Q: What chemical problem does this site on the bacterial DNA-binding ATP-dependent protease La pose?

A: A helical minibinder must cover greasy strands and loops while satisfying their exposed backbone and scattered charges. The structures are computed, and each substitution's effect is inferred from prediction, not measurement.

Q: The target reads: MECSVVGYLADFKLRESSMNPERSERIEIPVLPLRDVVVYPHMVIPLFVGREKSIRCLEAAMDHDKKIMLVAQKEASTDEPGVNDLFTVGTVASILQMLKLPDGTVKVLVEGLQRARISALSDNGEHFSGESGVSRLAGD

The binder starts as: DPEEEEADDADDEEAARRAQEMLSELLEAKRQGKSKEEIRALSREGMLELLALTNSYKLLIALYRGQVRILRELD

Predicted starting complex, target first:
Amino acid sequence: MECSVVGYLADFKLRESSMNPERSERIEIPVLPLRDVVVYPHMVIPLFVGREKSIRCLEAAMDHDKKIMLVAQKEASTDEPGVNDLFTVGTVASILQMLKLPDGTVKVLVEGLQRARISALSDNGEHFSGESGVSRLAGD
Amino acid sequence: DPEEEEADDADDEEAARRAQEMLSELLEAKRQGKSKEEIRALSREGMLELLALTNSYKLLIALYRGQVRILRELD
Repeated sequence: MECSVVGYLADFKLRESSMNPERSERIEIPVLPLRDVVVYPHMVIPLFVGREKSIRCLEAAMDHDKKIMLVAQKEASTDEPGVNDLFTVGTVASILQMLKLPDGTVKVLVEGLQRARISALSDNGEHFSGESGVSRLAGD
Repeated sequence: DPEEEEADDADDEEAARRAQEMLSELLEAKRQGKSKEEIRALSREGMLELLALTNSYKLLIALYRGQVRILRELD
């Protein structure tokens, strides 16, 4: 049985995470593919986003809770990755600032929060989306 | 086809100097034994400042990579 598949890996979150008895199920989180940069917890990293799908991903996160899952592409050179072109372990990050440039590209600043695994990765027609088990079922 | 917008340059030279100063400041804070929270705050403030100074992704990522090297080499 896989323990901590959702960023509660043994090193940090599992033992201290709030085991509060909240009712929760899979939580959908927007997923942003990265080509060649590694996001570390507690580090602030700029992202420069020009593709419409990636911009929609950021906007979806801003409309909700400003959380986004960052994952690497299996090949950095892939211009239009599909779900099979992405790794399924990445970093949950919080969006700190978004600056839209005059040419339509977006500079966004994110802070890495924790490593996490995506349990179901999909493309919903607007952006990639992943389901994460970071939420908890009440009273396990 | 006017797609040429990544050129950048005199502004980026000033931003690059500021980024180098930010990395030097971060390294000095590490050398002075500042707490991890203080060092993280400096890195965050530096990135916010640089984000306001330049549109160069290469420069912003160079600052990030320098910050990672300094903070992870703290061990």

Substitutions are all in the binder, and each mutant is built on and compared with the incumbent, the best design so far. In its loop, T54 grazes target K107 and N55 hydrogen-bonds to it. Is predicted binding preserved in T54V/N55F?

A: No, it's reduced, with no reliable pose. Losing polar groups beside the lysine may be responsible.

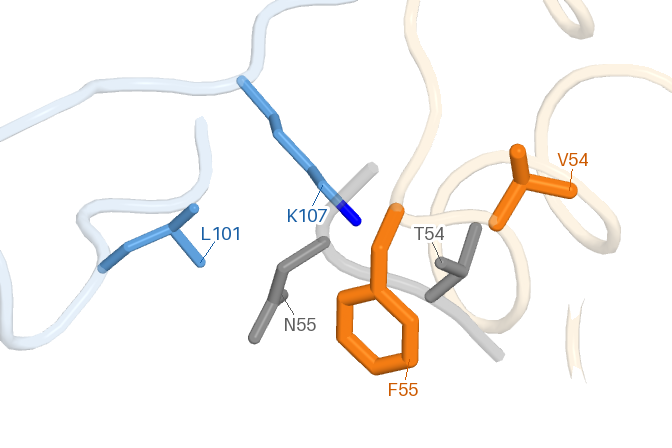
T54V/N55F near target L101 and K107, with old side chains gray, new ones orange and target residues blue. In every panel, a dashed line is a polar contact in that particular model; the discussion ignores those that don't recur across predictions.

Q: I61, in helix 3, rests on target I45. Briefly: I61M and predicted binding?

A: Improves it greatly, making this the incumbent. Flexible methionine also reaches target P46, while binder Y57 gains packing and a backbone hydrogen bond there, suggesting a snugger fit.

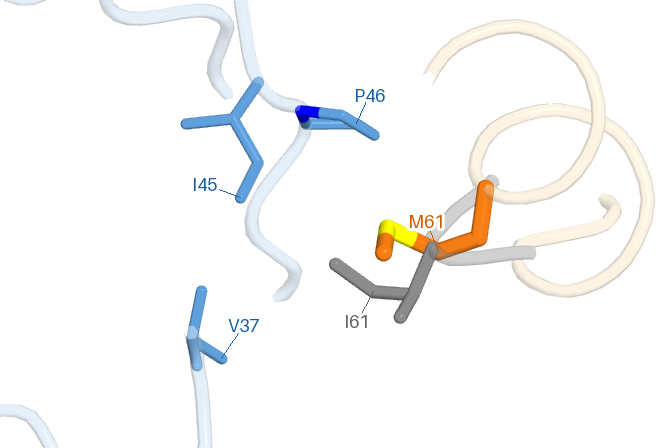
I61M beside target V37, I45 and P46.

Q: Further along, L71 touches target M43. Characterise the computed outcome of L71F.

A: Essentially unchanged binding, so leucine stays. The ring meets the same methionine, apparently adding little.

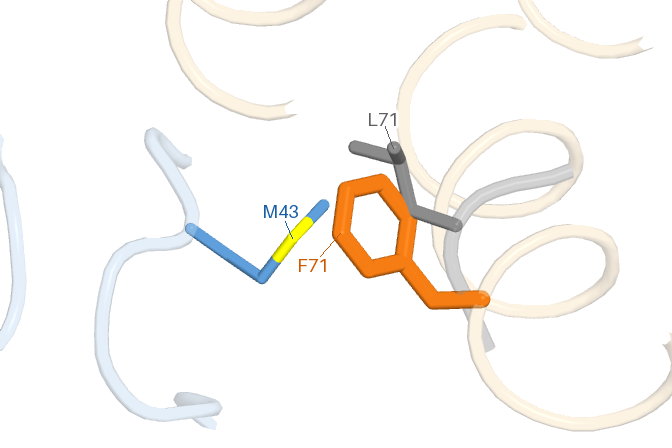
L71F beside target M43.

Q: R44, in helix 2, contacts target V44 and L96 and salt-bridges to E111; T54 skims target K107. Could R44I/T54F give a tighter hold?

A: No, a far looser one is predicted, with placement uncertain. Isoleucine cannot pair with glutamate, though T54F may contribute.

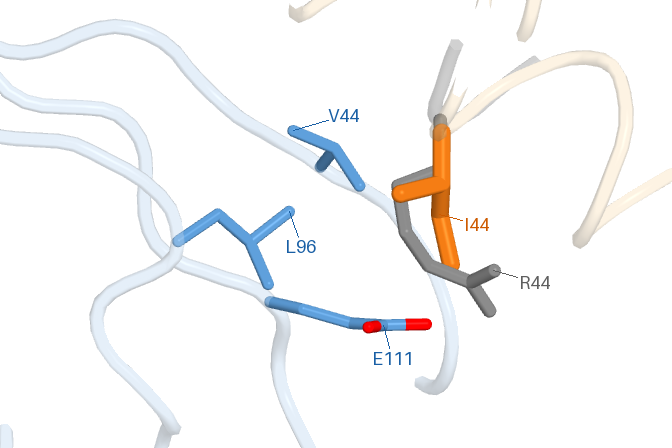
R44I with target V44, L96 and E111.

Q: M47 covers target V44, P46 and L109, and L48 meets target Q97 and L109. Y57 engages target P46, L47 and F48, while Q67 brushes target M43 and V44. How would you describe the predicted impact of M47Y/L48A/Y57F/Q67I?

A: Strongly negative, most likely, and no dependable pose emerges. Enlarging one central side chain while shrinking its neighbour may spoil the fit, but none is tested alone.

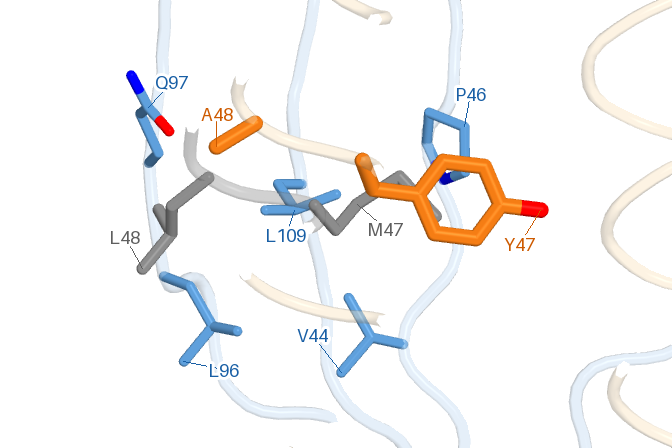
M47Y/L48A with target V44, P46, L96, Q97 and L109.

Q: Y64 spans target M43 through P46 and hydrogen-bonds to the backbone of V38 and Y40. R44 has its salt bridge, L71 touches target M43, and D75 lacks a steady partner. Choose one label for R44H/Y64G/L71G/D75F: beneficial, detrimental, or neutral.

A: Severely detrimental in prediction, without a credible pose. Glycines remove packing and tend to destabilise helices, and the salt bridge is probably lost too.

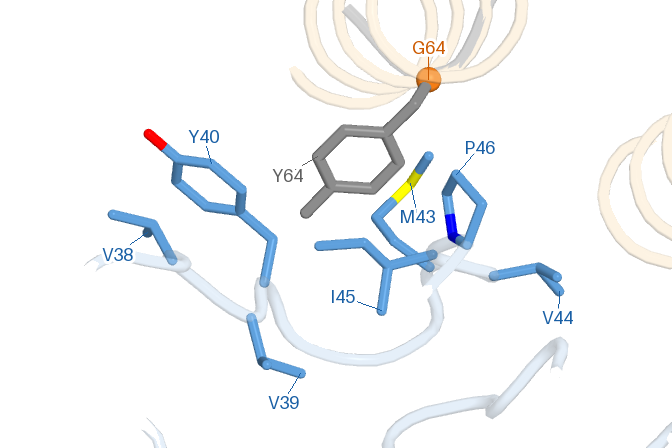
Y64G with target V38, V39, Y40 and M43 through P46.

Q: E6 is off the interface. L51, in helix 2, meets target L99, K107 and L109, its backbone hydrogen-bonding to K107. Is predicted binding preserved in E6P/L51F?

A: Preserved and improved, giving a new incumbent. The ring lies across target Q97, K107, V108 and L109, although binder R44 lets go of target L96, and binder Y57 of target P46. P6 touches nothing, so aromatic packing is the likelier cause, though unproven.

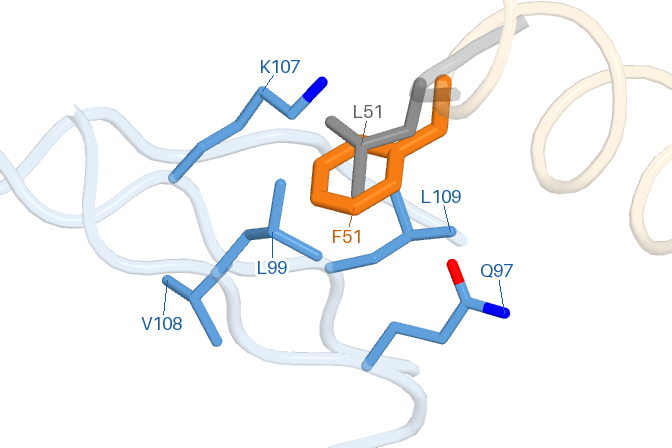
L51F among target Q97, L99, K107, V108 and L109.

Q: E4, in the opening loop, has no lasting target contact. Briefly: E4D and predicted binding?

A: No real effect, and it is dropped. The shorter acid also finds no partner.

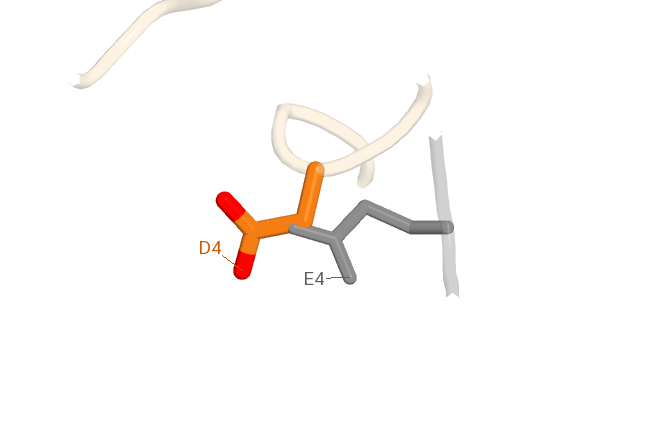
E4D, with no target residue nearby.

Q: L48 leans on target Q97 and L109; Q67 grazes target M43 and V44. Characterise the computed outcome of L48E/Q67W.

A: Impaired binding. E48 only skims its target neighbours, and W67 finds no steady contact. A charge replacing leucine beside target L109 plausibly costs hydrophobic packing.

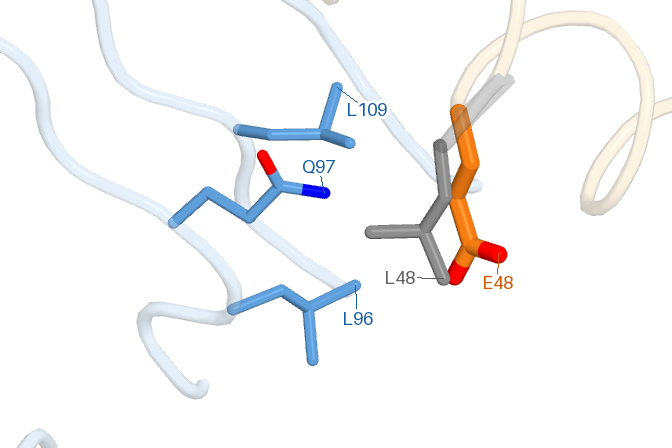
L48E beside target L96, Q97 and L109.

Q: Y64 still spans the target's strand and bonds to its loop backbone; V68 touches target Y40 and M43. Could Y64H/V68E give a tighter hold?

A: No, the predicted hold stays similar, and the incumbent remains. H64 packs only against target I45 but hydrogen-bonds to the backbone of V44, perhaps compensating. E68 keeps valine's partners.

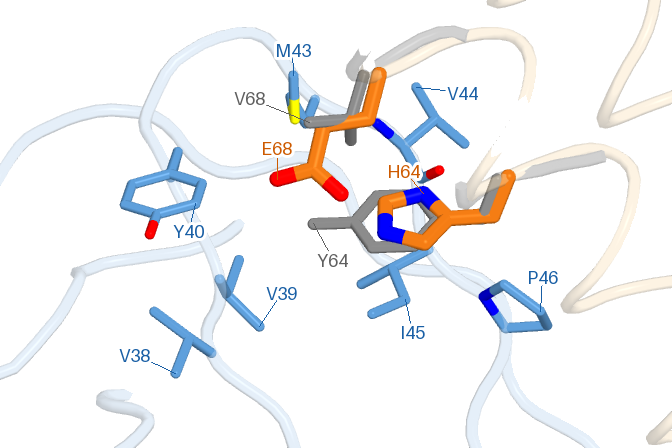
Y64H/V68E with target V38, V39, Y40 and M43 through P46.

Q: E3 makes no steady target contact. How would you describe the predicted impact of E3Q?

A: Negligible, most likely, so it is set aside. Glutamine stays off the interface too.

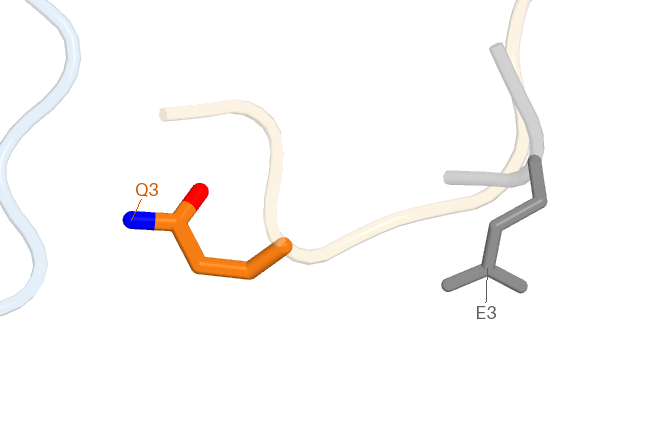
E3Q, with no target residue in range.

Q: R44 touches target V44 and pairs with E111; L60, in helix 3, sits on target P46 and F48. Which label suits R44Y/L60Y: beneficial, detrimental, or neutral?

A: Highly detrimental, by prediction, with no trustworthy pose. Charge pairing is forfeited, and tyrosine may overfill leucine's space; either could explain it.

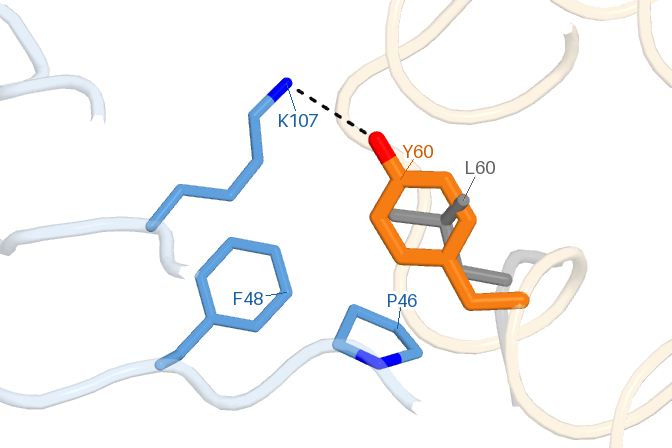
L60Y near target P46, F48 and K107.

Q: M61 rests on target P46, and Q67 brushes target M43 and V44. Is predicted binding preserved in M61K/Q67W?

A: Yes, essentially preserved, without displacing the incumbent. K61 swaps packing for a salt bridge to target D36, perhaps an even trade, while W67 grazes target M43. This tolerance hints that L48E caused the earlier decline.

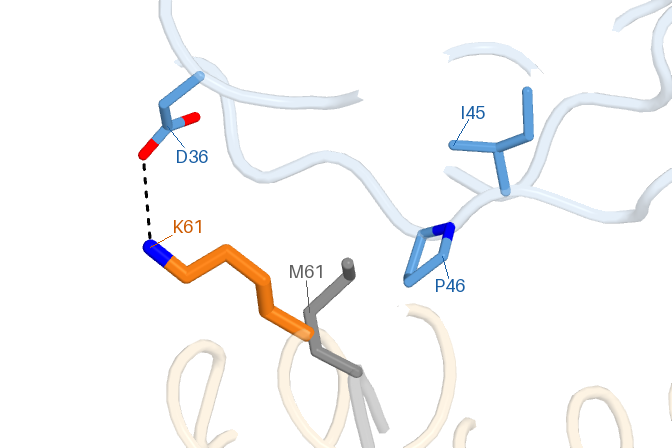
M61K near target D36, I45 and P46.

Q: P2 lies off the interface. Briefly: P2A and predicted binding?

A: No appreciable effect, so proline stays. Alanine likewise contacts nothing on the target.

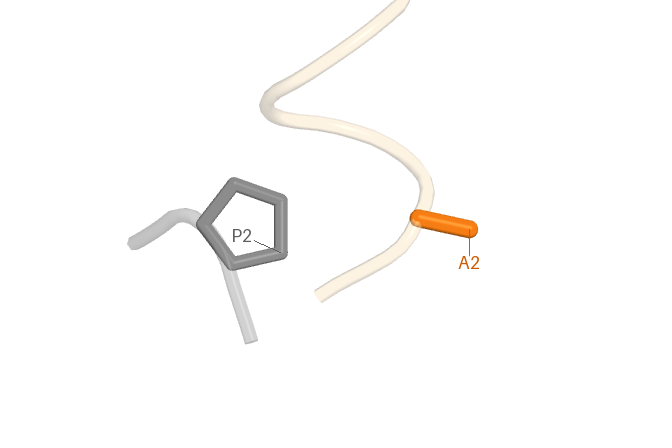
P2A, with no target residue close by.

Q: R40, in helix 2, lies against target H42. Characterise the computed outcome of R40Y.

A: Practically unchanged binding, and arginine is retained. Tyrosine also reaches target M43, but extra contact here seems to count for little.

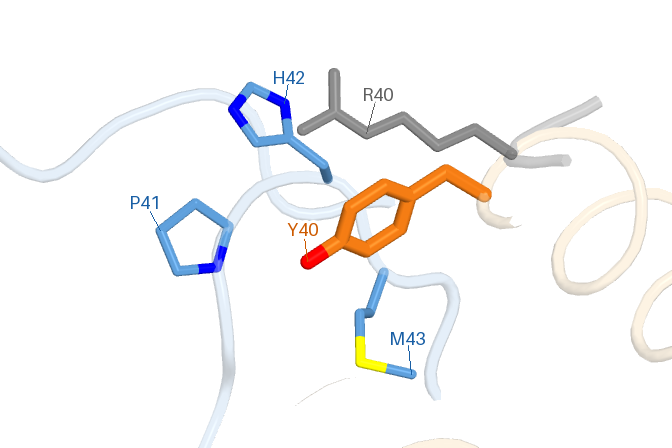
R40Y beside target P41, H42 and M43.

Q: R44 pairs with target E111, L60 and M61 share target P46, and Y64 bonds to the target's loop backbone. Could R44L/L60W/M61S/Y64F give a tighter hold?

A: No, a much looser hold is expected, and the pose is unresolved. The salt bridge and tyrosine hydroxyl go while the packing is reshaped, so no single cause is identifiable.

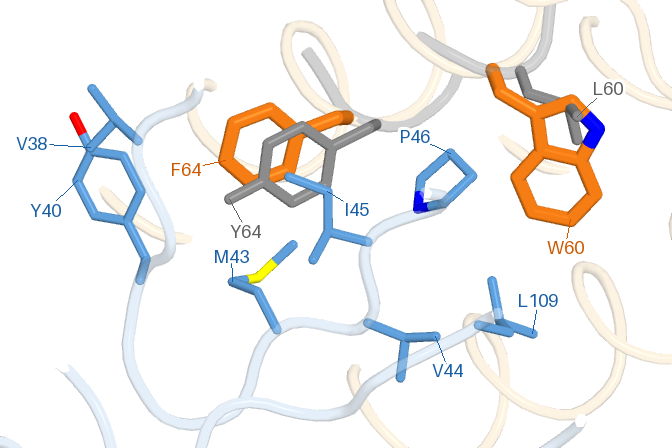
L60W/Y64F with target V38, Y40, M43 through P46, and L109.

Q: L48 contacts target Q97 and L109; A52, a helical turn away, has no steady partner. How would you describe the predicted impact of L48M/A52N?

A: Negligible, most likely, and neither is kept. M48 still covers target L109, and N52 just reaches target Q97. Another hydrophobic side chain evidently serves at 48.

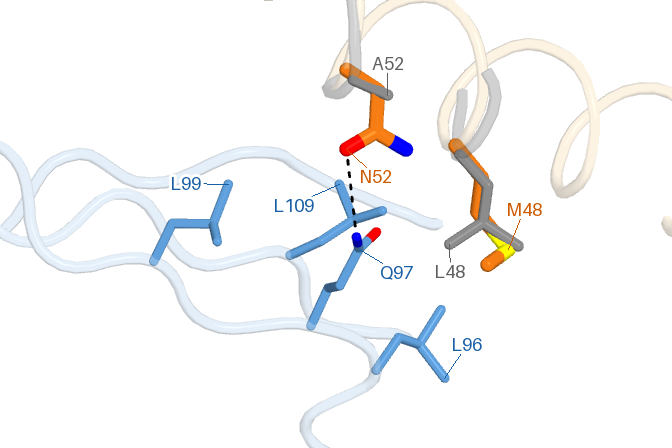
L48M/A52N near target L96, Q97, L99 and L109.

Q: F51 covers target Q97 and K107 through L109, Y57 meets target F48, V68 touches target Y40 and M43, and E3 is free. Which label suits E3Q/F51Y/Y57F/V68M: beneficial, detrimental, or neutral?

A: Beneficial in prediction, and it becomes the incumbent. Y51 keeps the packing and adds hydrogen bonds to the backbone of target L99 and K107. F57 stays on target F48, M68 extends to target V38, and binder D75 bonds to target Y40. E3Q alone did little, but this mutant cannot separate the others.

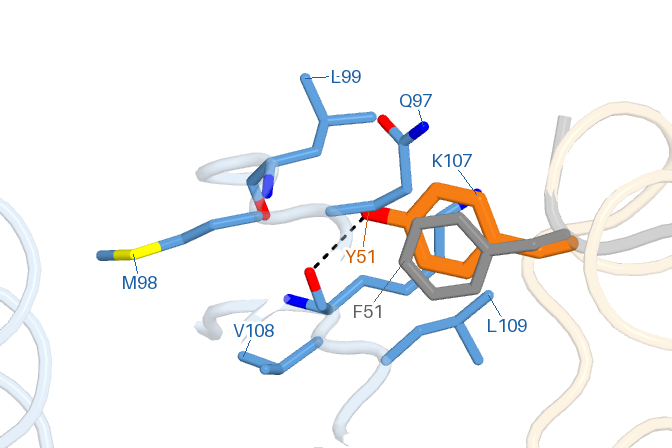
F51Y among target Q97, M98, L99, K107, V108 and L109.

Q: Y51 now both packs against those target strands and bonds to their backbone. Is predicted binding preserved in Y51F?

A: No, it's reduced, so tyrosine stays. Phenylalanine still packs, but the side-chain hydrogen bonds vanish, as do those from binder Y64 and D75 to target Y40. Only the hydroxyl differs, implying that it helps seat the binder.

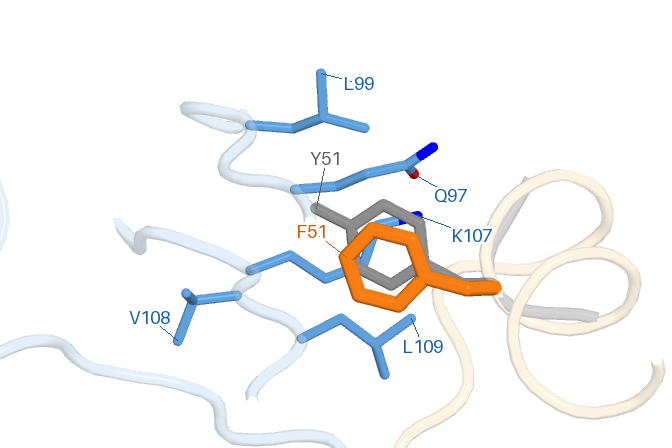
Y51F among target Q97, L99, K107, V108 and L109.

Q: Which design is best overall?

A: The one carrying E3Q/E6P/L51Y/Y57F/I61M/V68M, predicted to bind far better than the start, with a confidently modelled interface: DPQEEPADDADDEEAARRAQEMLSELLEAKRQGKSKEEIRALSREGMLELYALTNSFKLLMALYRGQMRILRELD

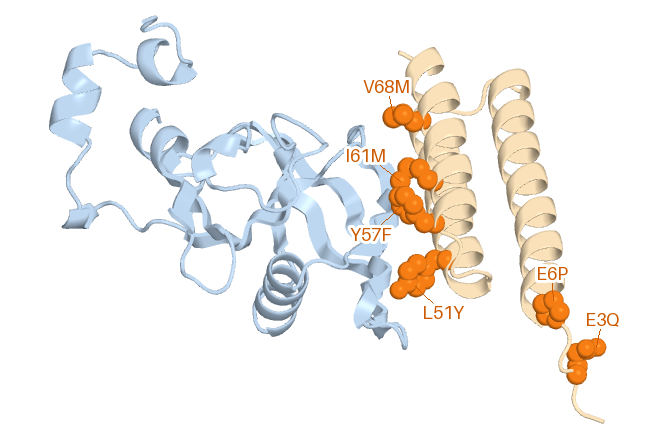
The final complex, with the target pale blue, the binder pale orange and side chains differing from the start as orange spheres.

Q: What does this target want from a binder?

A: The predictions favor hydrophobic coverage with well-placed polar groups. The clearest gains come from binder methionine 61 on target P46, though lysine reaching target D36 appears comparable, and binder tyrosine 51, which combines packing with bonds to target backbone.

They also favor keeping binder M47 and a hydrophobic residue at 48 over target L109, L60 and an aromatic at 57 against target F48, and a hydrogen-bonding ring at 64. Binder 68 and 71, on target M43, are more permissive, while changes to 40 and the amino-terminal loop matter little.

On the evidence of combined substitutions only, they favor retaining binder R44 for target E111, since every mutant lacking it fares far worse, and polar 54 and 55 beside target K107. The likely things to avoid are an acid at binder 48, large rings at 60 and glycines in helix 3.